A protein surface where a β-strand runs beside a helix poses a mixed chemical problem. Its apolar side chains favor burial, while its backbone groups and charged side chains give up their water only at a cost, which a binder must repay with new interactions. Here the surface belonged to a SpoIIAA-like protein from Hymenobacteraceae, and the binder was a nanobody.

Target sequence: MSGQLLYSEWVRKPARAEYREAATIVAELLRGKDIAFWIQDTGKLGRVSEEELEFVIAELLPVAAASSLTRLARISTDETNMEKFRRLAGEAKAELNDSIQVRQFRTYREAVEWIEQRL

Starting nanobody sequence: QVQLVESGGGLVQAGGSLRLSCAASESTSDIKGMGWFRQAPGPEREFVATIINKVTIKYYRNSVKGRFTISRDNAKNTVYLQMNNMKPEDTAVYYCAAALAISIYYEEPADYWGQGTQVTVSS

Folding the sequences together gives this model.
Amino acid sequence: MSGQLLYSEWVRKPARAEYREAATIVAELLRGKDIAFWIQDTGKLGRVSEEELEFVIAELLPVAAASSLTRLARISTDETNMEKFRRLAGEAKAELNDSIQVRQFRTYREAVEWIEQRL
Amino acid sequence: QVQLVESGGGLVQAGGSLRLSCAASESTSDIKGMGWFRQAPGPEREFVATIINKVTIKYYRNSVKGRFTISRDNAKNTVYLQMNNMKPEDTAVYYCAAALAISIYYEEPADYWGQGTQVTVSS
């Protein structure tokens, strides 16, 4: 299994500007590194508006589709955020026709088990 | 010009813990990330962990995820590596590194390097 694993987590709820800046930083990482897998821990992200989530998905997904990324595991315990993400990411992925597998999980253990599966 | 000073290395038994510290002499607005690399006997350094800028995003080599935690104290311009459940294969010289761009986690071209601190895990 080639490529590296990006694990990202919020250690506190970010301000709006911090949330957007993180998207820019991850985009730079995806462009510049051989990252095949991403585990995104959103447990401390808090409630994010649809507008902000839409902005971040629009900034990141095209970059990810052009990168080495093959799997994104998003860890969330907020049902409302999970529904928003599923809908908005699904819409963006349909427009890009990319092959990135995106799944959501409630725990780190579940996410890692999926990421480590062979194909 | 930034100087990086590591501390906290030493000898630990397998299963034990150590915490490394890396103090930057001054913070500049140009530093995008700080992180840790390690070098066992042999020519190549390997990436361990990085923490990026003012946002609280952490990035780890897969073999240390769940055992190592990187953190930052912005008031002290200091980055820490908490190493738990250590294994003999973690034995290496650990280097702190800082980068002006988000390229820090592949050796060369981190822009600044510390002198290194020896970590030895006995079995």

All structures and the effects of all changes were computed by prediction, not measured. Residues are numbered sequentially along each chain, not by an antibody scheme. Each mutant was compared with the parent sequence, meaning the best design up to that point. The first parent, the starting nanobody, could not be placed reliably on the target.

The first mutant combined T56I in CDR2 with Y105K in CDR3, and the predicted effect was neutral. One loop lost a hydroxyl and became more apolar, while the other exchanged an aromatic ring for a positive charge. The nanobody's position remained uncertain, and neither change was kept.

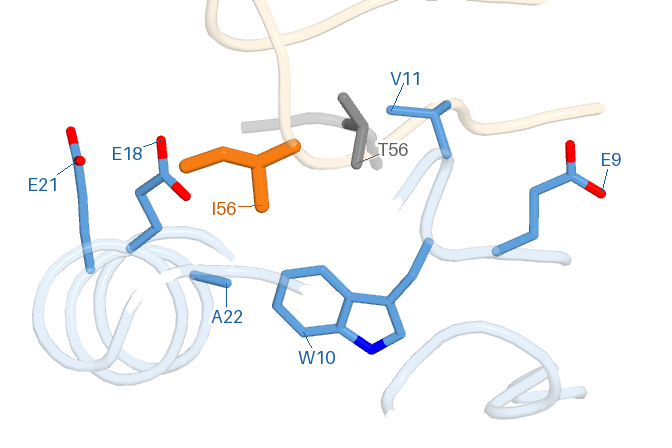
T56I is shown with the old side chain in gray, the new one in orange and target residues, including W10, V11 and E18, in blue. Dashes in these pictures mark polar contacts in a single prediction; only those that persist from model to model count as bonds in the text.

Pairing I102L with Y105W likewise made no appreciable difference. These CDR3 changes moved an aliphatic branch and enlarged an aromatic ring, preserving the loop's general chemistry. No dependable binding mode emerged, so the parent sequence stood.

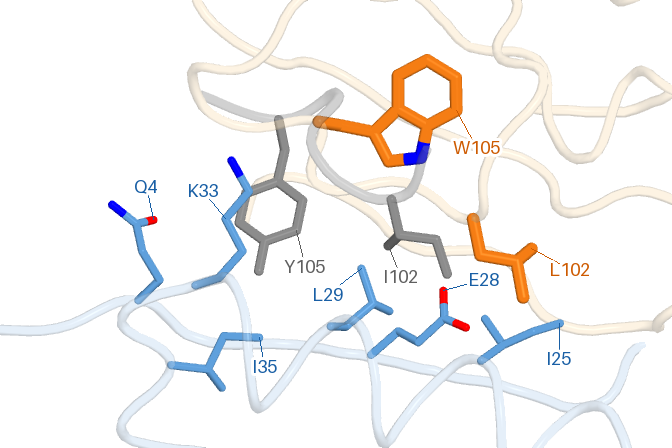
I102L and Y105W are shown with target residues Q4, I25, E28, L29, K33 and I35.

I57K, made alone, had a negative predicted effect. A charged side chain replaced a hydrophobic one in CDR2, suggesting a preference for apolar character there. With neither complex well defined, no particular contact could be blamed.

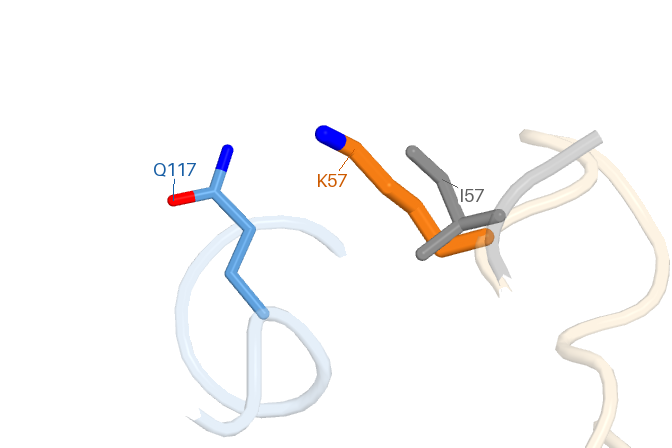
I57K is shown with target Q117, the old binder overlaid on the new pose.

For V55P, I57L and I102V together, the predicted effect was negative. All three positions stayed apolar, but proline restricted the CDR2 backbone, leucine shifted a branch and valine shortened a CDR3 side chain. The placement was again too uncertain to explain the loss.

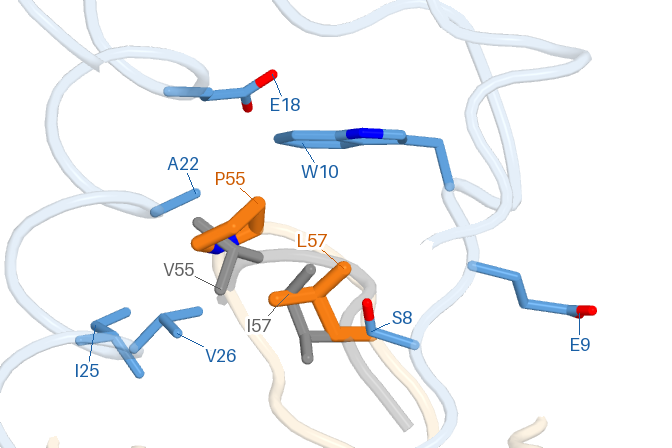
V55P and I57L appear with target residues including S8, W10, A22 and I25.

The combination T56K, Y105H and Y106L also gave a negative predicted effect. It added a charge to CDR2 and replaced two neighboring tyrosines in CDR3 with smaller residues. Lost aromatic surface may have mattered, but there were no trustworthy contacts against which to check that idea.

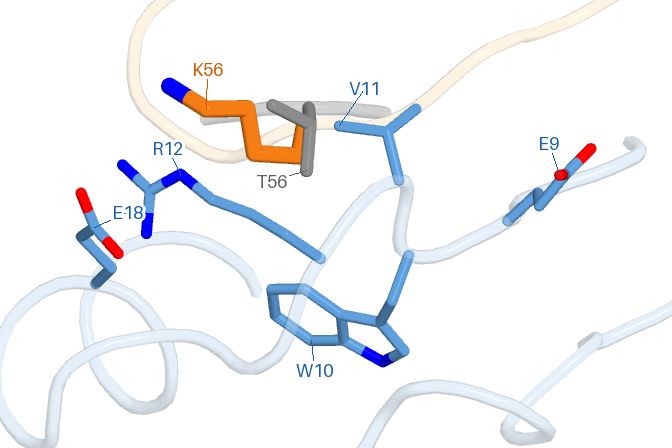
T56K appears with target residues E9, W10, V11, R12 and E18.

I52F was neutral in the prediction. An aromatic ring offered more apolar surface than the CDR2 isoleucine, yet the nanobody still had no settled orientation, and the change was dropped.

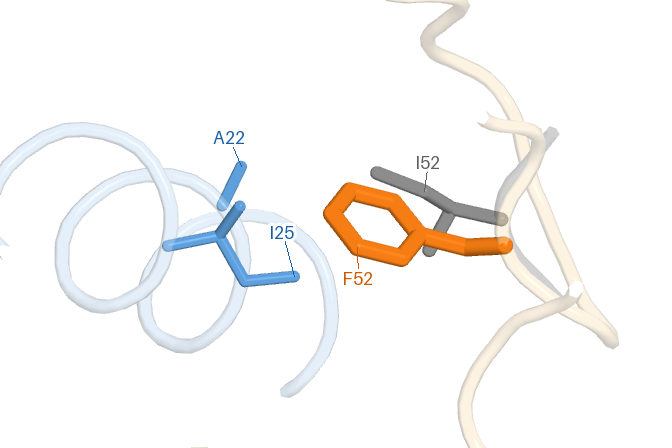
I52F is shown with target A22 and I25, the old binder overlaid on the new pose.

Y106F left the prediction essentially unchanged. Removing this CDR3 hydroxyl took away a possible hydrogen-bonding group without clarifying where the nanobody sat. The starting design was still the parent sequence.

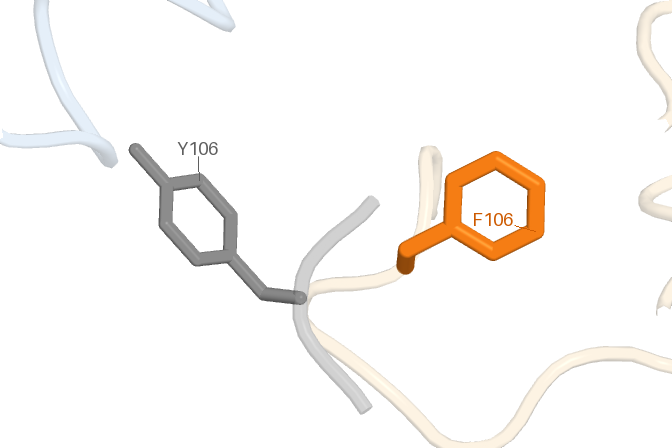
Y106F is shown with the old binder overlaid on the new pose and no target residue near enough to draw.

The next mutant carried T56P and K58R, and its predicted effect was large and positive. CDR2 now took up a defined position along the target's strand. Binder P56 nestled against target W10, R12, P14 and E18, where the strand gives way to a loop and then the helix, and formed a main-chain hydrogen bond with target V11. Binder R58 lay against that same valine and paired its backbone with that of target E9.

Proline restricts backbone rotation while leaving its carbonyl free to accept a hydrogen bond, so it may have held CDR2 in a shape suited to strand pairing. Arginine's long side chain may have helped cover the valine. Because the changes arrived together, neither could be credited alone. Both entered the parent sequence.

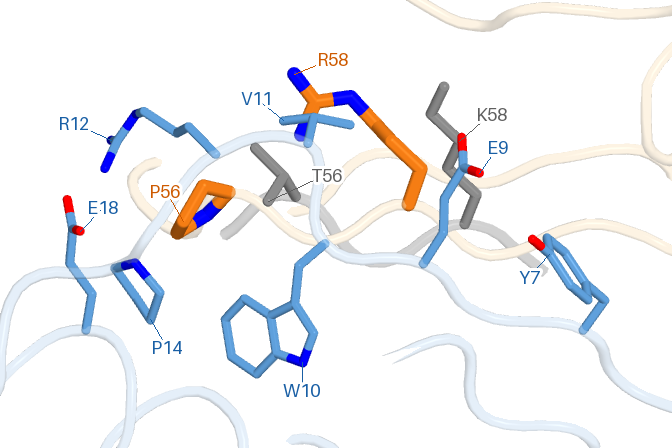
T56P and K58R are shown with target residues including E9, W10, V11, R12, P14 and E18.

P56V, A101V and E107Y together had a strongly negative predicted effect. The defined binding mode disappeared. Binder A101 and E107 had made no consistent target contact, whereas P56 had been closely engaged, so losing the proline was the likeliest cause, although the bulkier CDR3 residues could also have interfered.

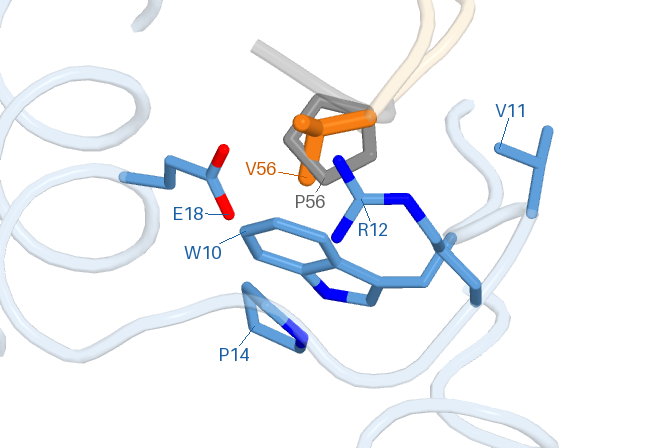
P56V appears with target residues W10, V11, R12, P14 and E18.

With I52L, Y59E and S103M, the predicted effect was again strongly negative, and the nanobody could no longer be positioned reliably. In the parent sequence, binder I52 had touched target I25, Y59 had covered target L6, S8, V26 and L29, and binder S103 had lacked a regular partner. The tyrosine thus spanned a largely apolar patch between strand and helix. A carboxylate would be costly to bury there, making Y59E a plausible, though unproven, source of the loss.

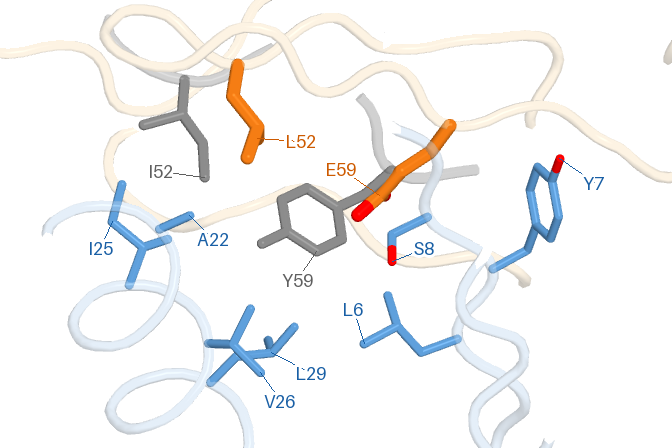
Y59E and I52L are shown with target residues including L6, S8, I25, V26 and L29.

Introducing P56G, Y106G and E108R produced a large negative predicted effect. The nanobody shifted, and G56 made a backbone hydrogen bond to target E9 in place of the proline's contacts. Binder Y106 had rested on target K33 and I35, but glycine only grazed target G32. Binder position 108 remained without a consistent contact.

Elsewhere, binder R58 gained a salt bridge to target E9, and binder V55 moved from target E21 to W10. In the framework, Y60 lost its contact with target E9, and N62 its hydrogen bond to target Y108. Two glycines probably loosened the loops and removed useful surface, and a new salt bridge did not make up the difference.

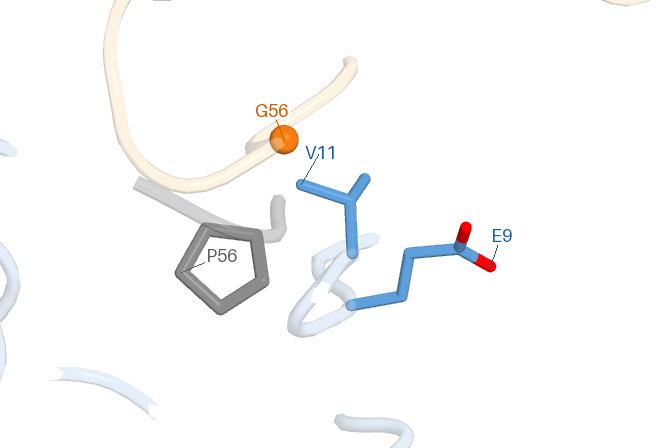
P56G is shown with target E9 and V11, the old binder overlaid on the new pose.

The mutant bearing I57L, S103H and E108D had a neutral predicted effect. Leucine kept the isoleucine's contact with target W10 but not with S8. Binder H103 reached target E28 and binder V55 gained target E18, while D108, like the glutamate before it, had no steady partner. The added contacts brought no net benefit, and the changes were not retained.

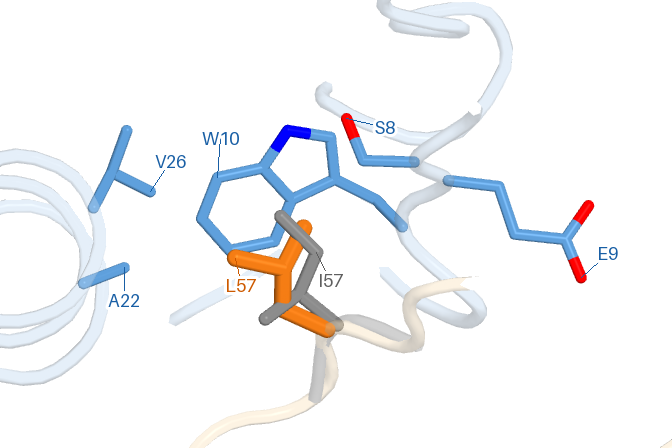
I57L appears with target residues S8, E9, W10, A22 and V26.

For K54Y, I57K and R58L, the predicted effect was strongly negative. No reliable complex remained. Binder K54 had only brushed target E18, but I57 had lain against target S8 and W10, and R58 had engaged target E9 and V11. Placing a charge at the packed position 57 was a reasonable suspect, since I57K alone had also harmed the starting design, though the other two changes may have contributed.

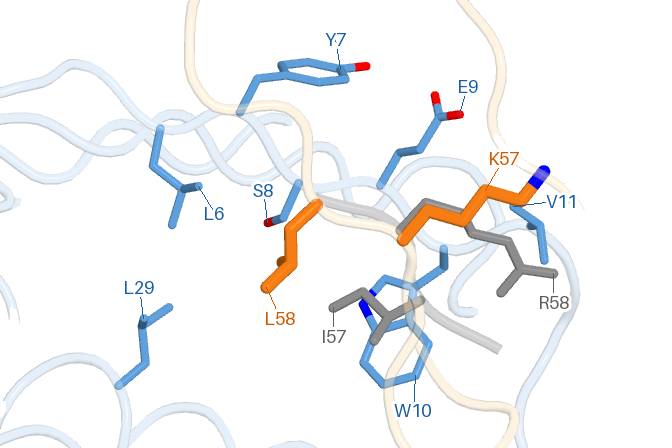
I57K and R58L are shown with target residues including S8, E9, W10 and V11, the mutant overlaid on the earlier design's pose.

K54D, I57M and Y106D jointly had a positive predicted effect. Methionine, flexible and apolar, preserved the contacts with target S8 and W10. Binder D54 lightly touched target R12 as well as E18, while D106 exchanged the tyrosine's packing on target K33 and I35 for glancing contacts with G32 and K33. Binder N53 gained a hydrogen bond to target E21, and binder V55 lost contact with target A22.

Each aspartate lay near a basic target residue, so the electrostatic match may have improved, although neither formed a salt bridge in the model. The contacts did not single out one cause. All three changes were carried into the parent sequence.

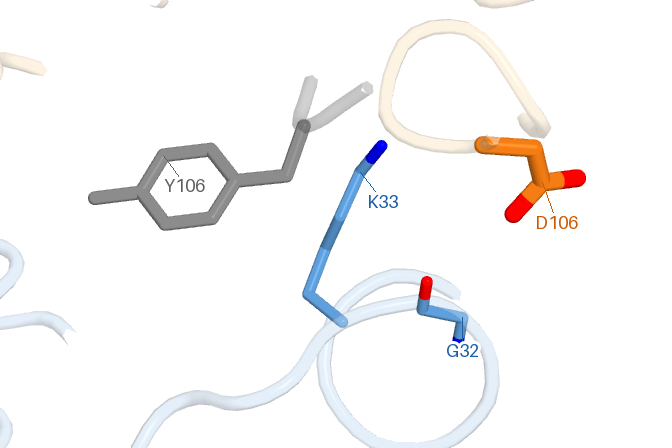
Y106D is shown with target G32 and K33, the old binder overlaid on the new pose.

The single change I104L gave a positive predicted effect. Isoleucine at this CDR3 position had merely skimmed target K33, whereas leucine settled against target L6 and L29, and the neighboring binder Y105 gained a contact with target Q4. Since the two residues are isomers, the gain pointed to shape. Branching one carbon farther from the backbone apparently let leucine reach the apolar patch between strand and helix. The change was kept.

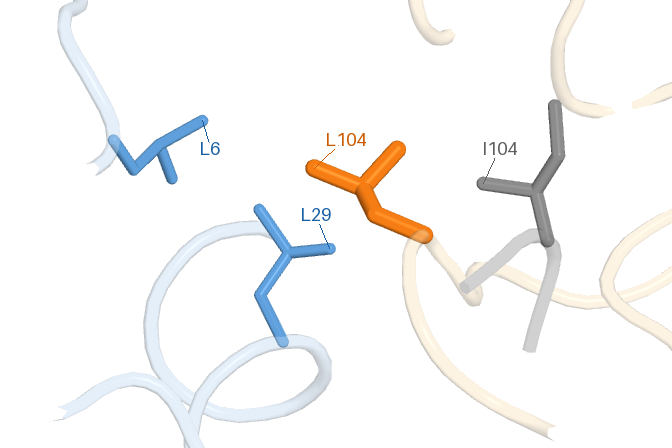
I104L is shown with target L6 and L29, the old binder overlaid on the new pose.

At the same position, L104W had a negative predicted effect. Tryptophan gave up target L6 and L29 for a marginal contact with K33, and binder Y105 lost target Q4. The indole was presumably too bulky or rigid for the space. As with isoleucine, hydrophobicity without the matching shape seemed insufficient.

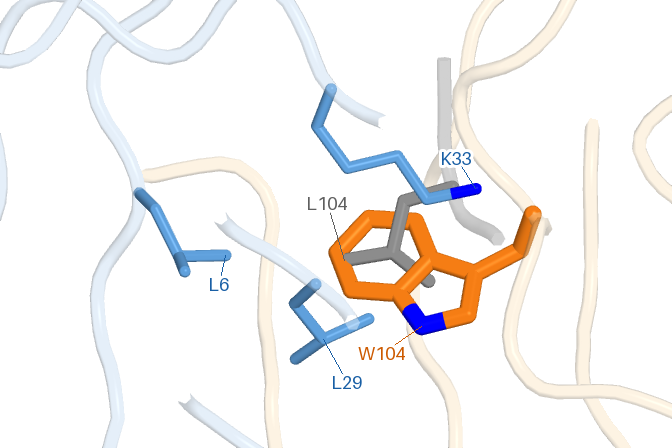
L104W appears with target residues L6, L29 and K33.

The best design overall was therefore the parent sequence containing K54D, T56P, I57M, K58R, I104L and Y106D. Relative to the start, their combined predicted effect was large and positive, and the interface was modelled with confidence.

Final nanobody sequence: QVQLVESGGGLVQAGGSLRLSCAASESTSDIKGMGWFRQAPGPEREFVATIINDVPMRYYRNSVKGRFTISRDNAKNTVYLQMNNMKPEDTAVYYCAAALAISLYDEEPADYWGQGTQVTVSS

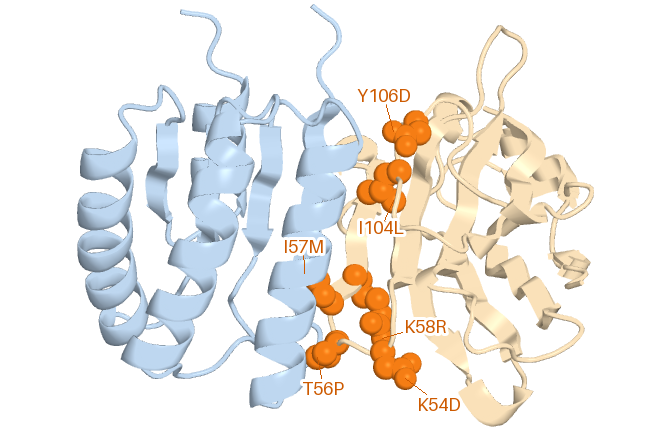
The whole final complex is shown with the target in pale blue, the binder in pale orange and the side chains that differ from the start as orange spheres.

For this target, the predictions favored a binder that paired its backbone with the strand and covered the adjacent helix with apolar side chains. Binder P56, R58, Y60 and N62 made main-chain hydrogen bonds to target V11, E9, Y7 and L5, respectively, extending the interface from CDR2 into the framework, where N62 and K65 also met target Y108. Binder I52, V55 and I102 gathered around target I25, while binder Y59 and L104 shared target L6 and L29. Binder N53 hydrogen-bonded to target E21, and Y105 lay against target Q4, K33 and I35.

The favored binder side chains were proline at 56 together with arginine at 58, an apolar residue such as methionine at 57, the original tyrosine at 59 and leucine at 104, with aspartates accommodated at the peripheral positions 54 and 106. Single changes argued against lysine at 57 and against isoleucine or tryptophan at 104. Combined changes argued, less directly, against replacing P56 or putting an acid at 59. The best predicted binding came with paired backbones, well-fitted apolar groups at the center and new charges confined to the rim.